An aspartate near the end of a helix marks this site, with a loop just beyond it and a second helix nearby. The target is a SMODS-associated and fused to various effectors domain-containing protein from Ligilactobacillus, possibly just one domain of it. All structures and binding effects here are computed estimates, untested by experiment.

Target sequence: MERLKLGGVAGRHEIPEVVGFVLDKVEDPGNINKITADVIASLDKQDLSQGLDLYVTGLTSVTVAVIKYCFDNHIPLTCFHFDVITKTYIPQVVL

The starting design is an 84-residue minibinder that meets the site mainly through three strands: SLSDKEYKNLAKELFIKQYGKEELEEFLKENGDKFEEKFYEMMDKFKETGLGATLRLVMKDKTLVVKLIRENGKVTQTVRLYEN

In silico complex, binder last:
């Protein structure tokens, strides 16, 4: 079984590697408590038994909430960052 | 520490407290066998890791999530029923 691949926040650019996004949108970027609650609710519904590959998109607060979720729930996490020079995603093993 | 059966009873009590007895009865009528299988699978994983495990049961309109998390020697159990 393969690790689930998600983008952070859905945006204008498609990420061919992912099957979905953690959040479809963020209405209030300053509402950190709501962002955190929405990330928890989203990830609780996902099959993370093999860990998570997060393709970092959108707000840093969403990325932080995902990291905290994976830490709290003992989920292996690798973050992928887009490198504009190589046009590839660069892995960062976090958990 | 609690036995597997005691954790299962606690999960049902937490479900009832948050969503009501009638909701639990309807859930078990349709999903009882799957819940039993997934619950003991979660308990096996929790014993194996010592840190945490999650039951996720996806239904047509709802998703049940039960978690056991050990942090600093303390075990917390949570139950959430999400709309799909």
């Amino acid at each position: 079984m393969e690790r689930l691949k998600l983008g952070g926040v859905a945006g204008r650019h498609e990420i061919p590697e992912v099957v979905g996004f953690v959040l479809d949108k963020v209405e209030d970027p300053g509402n950190i408590n709501k962002i955190t609650a929405d990330v928890i609710a989203s990830l609780d519904k996902q099959d993370l038994s093999q860990g998570l590959d997060l393709y970092v998109t959108g707000l840093t607060s969403v990325t932080v909430a995902v990291i905290k979720y994976c830490f709290d729930n003992h989920i292996p996490l690798t973050c992928f960052h887009f490198d504009v020079i190589t046009k590839t995603y660069i892995p960062q093993v976090v958990l | 520490s609690l036995s597997d059966k005691e954790y299962k009873n606690l999960a049902k009590e937490l479900f009832i407290k948050q969503y009501g007895k009638e909701e639990l009865e309807e859930f078990l009528k349709e999903n009882g066998d799957k819940f039993e299988e997934k619950f003991y699978e979660m308990m096996d994983k929790f014993k194996e890791t010592g840190l945490g495990a999650t039951l996720r049961l996806v239904m047509k309109d709802k998703t049940l999530v039960v978690k056991l998390i050990r942090e600093n020697g303390k075990v917390t159990q949570t139950v959430r029923l999400y709309e799909n």

Binder Q18, in the first helix, makes no steady contact, and G52, on the first strand, only grazes target H74. Do Q18E and G52S together make the binder stick better? Yes, predicted binding improves, and this variant becomes the incumbent, the design to beat. S52 rests against H74 and hydrogen-bonds to the backbone of target N73. Binder E71 gains a hydrogen bond to H74, while binder R56 loses one to the backbone of target K45. E18 stays clear of the target, so the serine is the likelier contributor, though neither edit is tested alone.

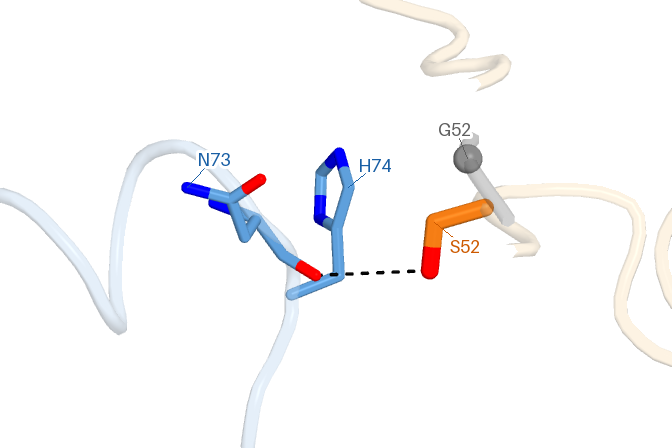
G52S is shown beside target N73 and H74, with the old residue gray, the new one orange and the target's residues blue. Each close-up shows one of several predicted models, with close polar atoms joined by dashes; the text follows the consensus of the predictions, so the two can differ.

Binder R56, on the first strand, lies against target K45, Q46 and D47. How does R56I affect the favourability of binding? Predicted favourability drops sharply, and no reliable bound arrangement emerges. This design may depend on arginine's long, positively charged reach toward the loop.

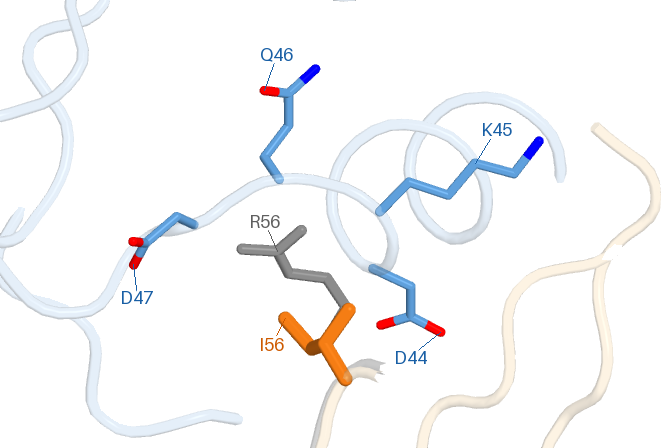
R56I is overlaid on the earlier design's pose near target D44, K45, Q46 and D47.

On the second strand, binder K67 forms a salt bridge with target D44 and a hydrogen bond with N73. How would binding shift with K67N? It would likely weaken greatly, and the complex becomes uncertain. Asparagine is neutral and probably too short to link the two target helices.

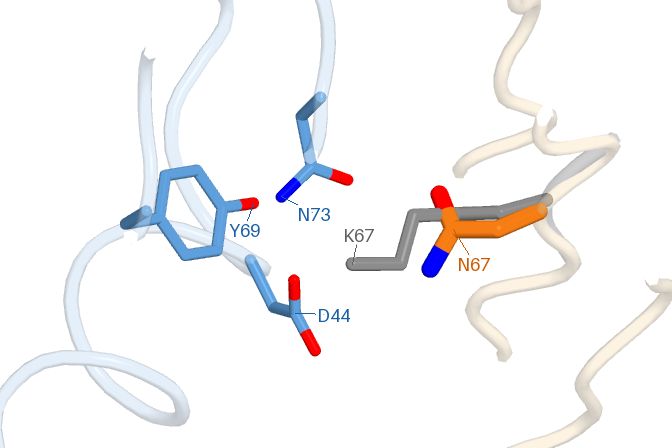
K67N is overlaid on the earlier design's pose near target D44, Y69 and N73.

Binder I69, on the same strand, sits against target N73. Is the I69T variant predicted to bind more strongly? No, it appears to bind more weakly. Threonine only brushes target D72 and N73, although binder R56 regains its bond to the K45 backbone. The smaller, more polar side chain probably covers N73 less well.

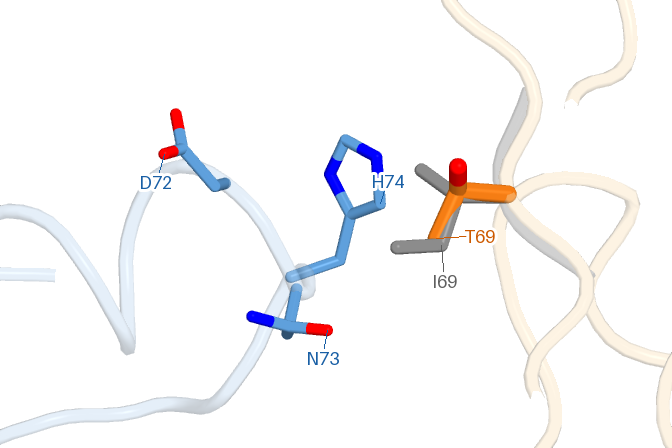
I69T is shown with target D72, N73 and H74.

Binder V65, also on the second strand, touches target D44, the salt-bridge partner of K67. Could V65Y with K67N weaken the interaction? Yes, it likely weakens it severely, leaving no dependable pose. K67N does this by itself, so the step shows only that the tyrosine does not rescue it.

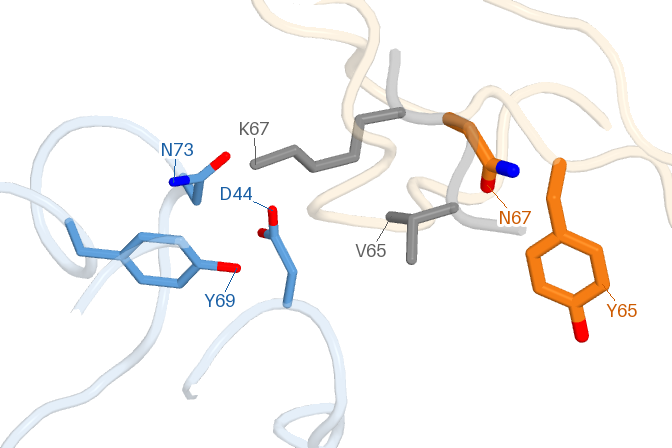
V65Y and K67N are shown with target D44, Y69 and N73.

Binder Y82, on the third strand, lies across target A41, D44 and K45 and hydrogen-bonds to D44, while I69 covers N73. Is binding up, down or flat after I69H with Y82I? The prediction is far down, with no trustworthy placement of the binder. Losing the tyrosine's ring and hydroxyl is a plausible cause, but the histidine may contribute too.

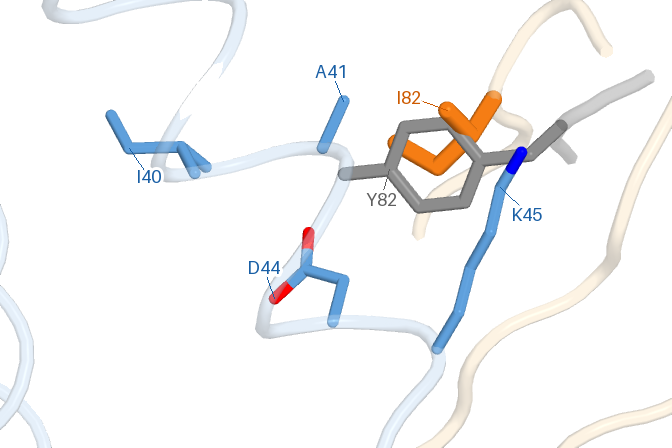
Y82I is shown with target I40, A41, D44 and K45.

Binder S52 bonds to the target's N73 backbone and touches H74, to which binder E71 also hydrogen-bonds. Does S52N with E71S help the binder hold on? No, predicted binding is much worse, and the pose is unresolved. Both edits may disturb contacts around H74, and their effects cannot be separated.

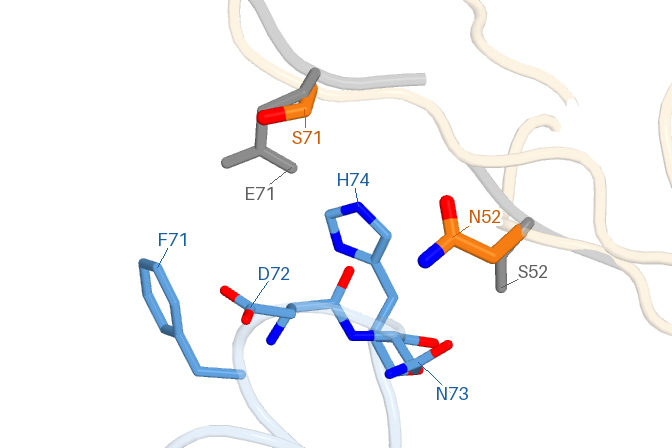
S52N and E71S are overlaid on the earlier design's pose near target F71, D72, N73 and H74.

Binder T54, on the first strand, has no lasting contact with the target. What does T54K do to the favourability of binding? It goes up in the prediction, making this the incumbent. K54 hydrogen-bonds to the backbone of target L43, D44 and Q46. Binder R56 recovers its bond to the K45 backbone, while E71 loses its bond to H74. The end of a helix exposes partially negative carbonyl oxygens, and lysine's positive tip probably caps them.

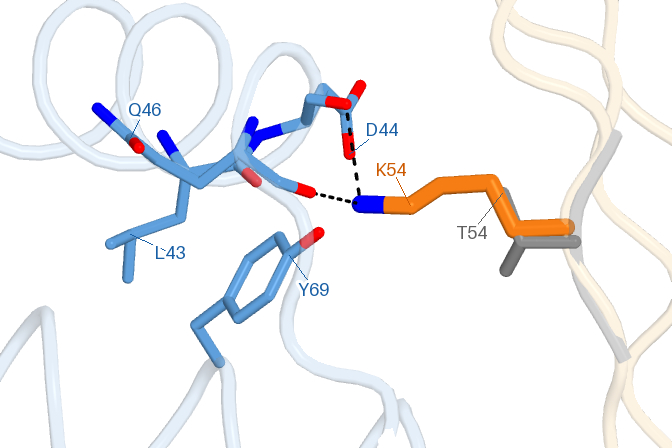
T54K is shown with target L43, D44, Q46 and Y69.

Binder R56 now bonds to the target's K45 backbone and lies along K45, Q46 and D47. How would binding shift if this incumbent took on R56I? It would probably strengthen, and the edit is kept. I56 nestles against K45 and Q46, while binder E83 loses its backbone hydrogen bond to K45. Only K54 distinguishes this step from the earlier R56I. Perhaps the lysine now anchors this region, making a second positive charge unnecessary and a compact nonpolar neighbour preferable.

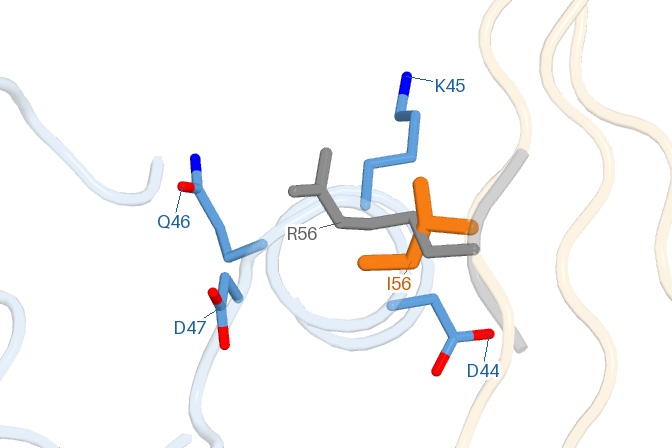
R56I is shown with target D44, K45, Q46 and D47.

Binder V58 and T78, on the first and third strands, make no steady target contact. Is the variant with V58K and T78I predicted to bind more strongly? No, it appears comparable, and the incumbent stands. K58 only skims target K45 and I78 engages nothing, so the interface apparently gains little.

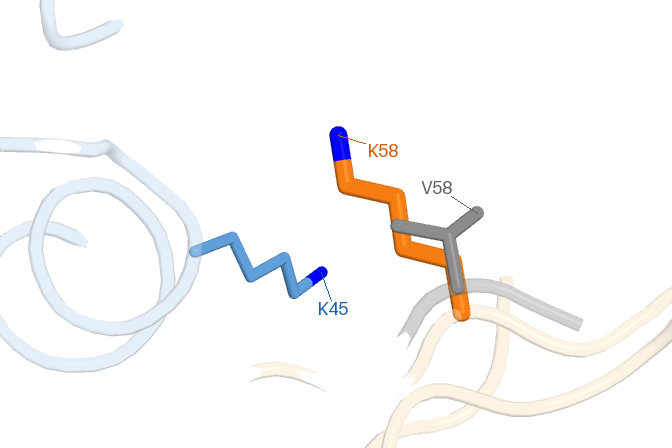
V58K is shown with target K45.

Binder S52 still bonds to the target's N73 backbone and touches H74, while E83, on the third strand, grazes K45. Could S52Q with E83D weaken the interaction? That is unlikely, as predicted binding stays similar, and neither edit is kept. Q52 touches H74 without the hydrogen bond, and D83 still grazes K45. The serine's bond therefore seems dispensable in this setting.

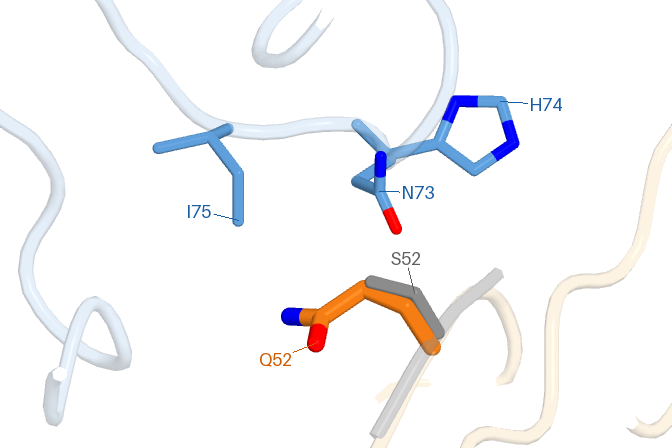
S52Q is shown with target N73, H74 and I75.

Binder Y82 covers target A41, D44 and K45 and bonds to D44. Is binding up, down or flat after Y82D? It is predicted to fall steeply, with no credible docked structure. Aspartate removes the ring and brings a negative charge near D44. Since the variant containing neutral I82 also fares badly, the missing tyrosine may matter more than the charge.

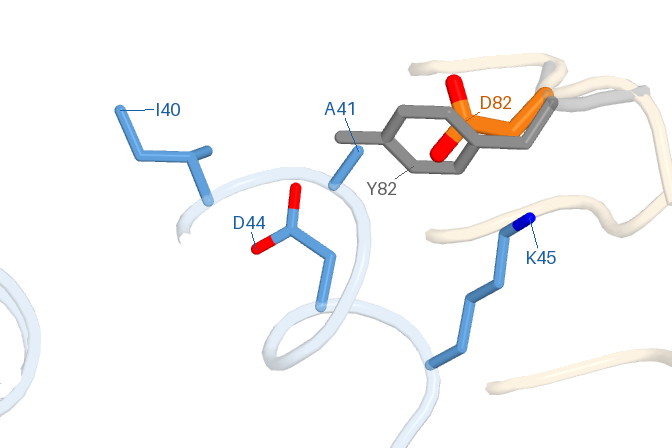
Y82D is shown with target I40, A41, D44 and K45.

Binder K34, in the second helix, has no regular partner on the target. Does K34E make the binder stick better? No, predicted binding stays roughly where it was. E34 finds no partner either, which probably explains why reversing the charge matters so little.

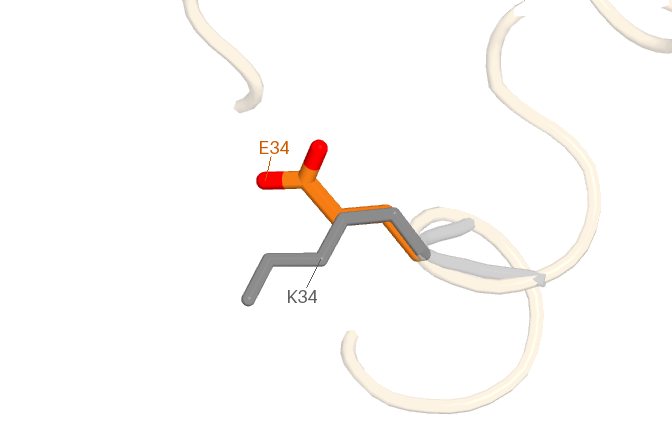
K34E is shown, with no target residue close enough to draw.

Binder E26, in the same helix, also lacks steady contact. How is the favourability of binding affected by E26K? It is essentially unchanged in the prediction. K26 remains off the interface, and the extra positive charge seems to offer nothing from there.

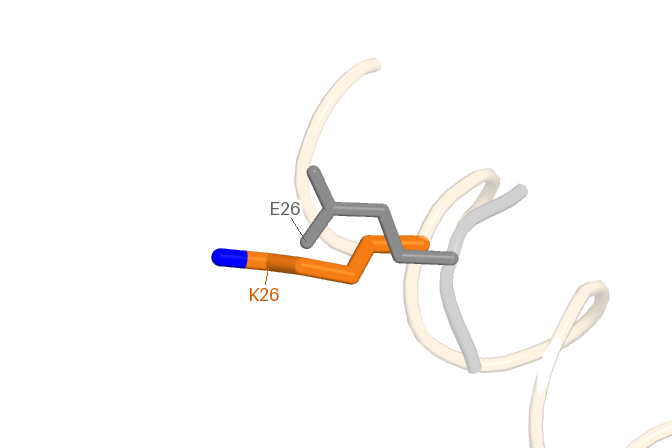
E26K is shown, with no target residue near enough to appear.

Binder E83 only lightly touches target K45. How would binding shift with E83Y? It would probably hold about level, so the incumbent remains. Y83 makes no steady contact, and binder K67 no longer packs against D44. Together with the D83 variant, this suggests a tolerant position at the edge of the site.

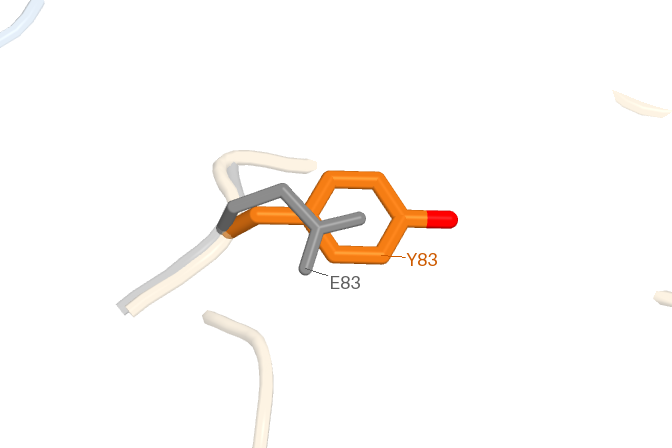
E83Y is shown, with no target residue within drawing range.

Binder K54 bonds to the backbone of target L43, D44 and Q46. Is the K54F variant predicted to bind more strongly? No, it appears to bind far more weakly, and no convincing complex forms. Phenylalanine cannot donate hydrogen bonds to those carbonyls, and its ring may crowd them.

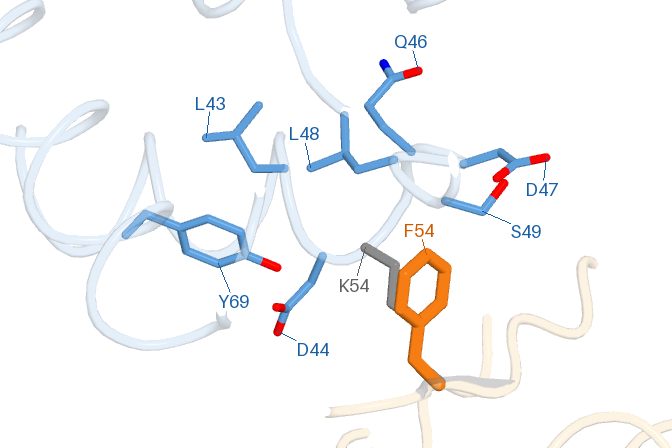
K54F is overlaid on the earlier design's pose near target L43, D44, Q46, D47, L48, S49 and Y69.

With binder K54 still holding that stretch of target backbone, could K54R weaken the interaction? Yes, it likely does, though less than phenylalanine. R54 keeps the backbone bonds to L43 and D44, loses the one to Q46, and adds hydrogen bonds to target Y69 and N73. Binder K67 also stops packing against D44. Charge alone seems insufficient, and arginine's broad, flat tip may fit the helix end less well than lysine's compact one.

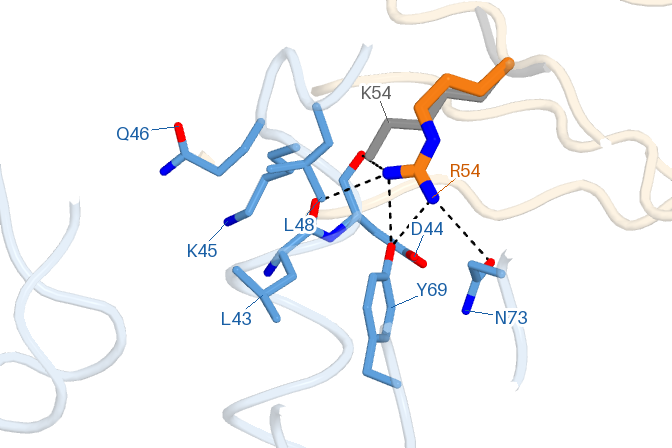
K54R is shown with target L43, D44, K45, Q46, L48, Y69 and N73.

The best design carries Q18E, G52S, T54K and R56I. It has a confidently modelled interface and is predicted to bind far better than the starting design: SLSDKEYKNLAKELFIKEYGKEELEEFLKENGDKFEEKFYEMMDKFKETGLSAKLILVMKDKTLVVKLIRENGKVTQTVRLYEN

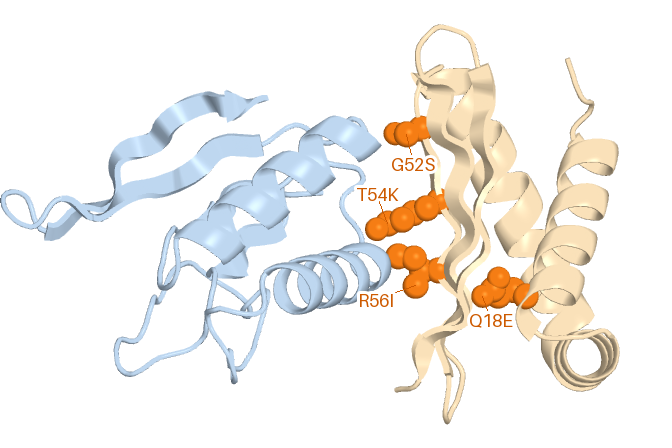
The final complex is shown with the target pale blue, the binder pale orange and the side chains that differ from the start as orange spheres.

For this target, the predictions favor a binder that surrounds D44 and the helix end beside it. That means lysine at binder position 54 for the exposed backbone, lysine at 67 to link target D44 and N73, and tyrosine at 82 to cover the helix and bond to D44. Isoleucine suits binder position 56, against target K45 and Q46, but only with K54 in place. At the other side of the site, binder I69 covers target N73, while L51, S52, the backbone of R70 and E71 meet H74, with glutamine apparently tolerated at 52.

The predictions argue against phenylalanine or arginine at binder position 54, asparagine at 67, threonine at 69, aspartate at 82, and the pairs I69H with Y82I and S52N with E71S. The edits tried at binder positions 26, 34, 58, 78 and 83 offer little predicted gain.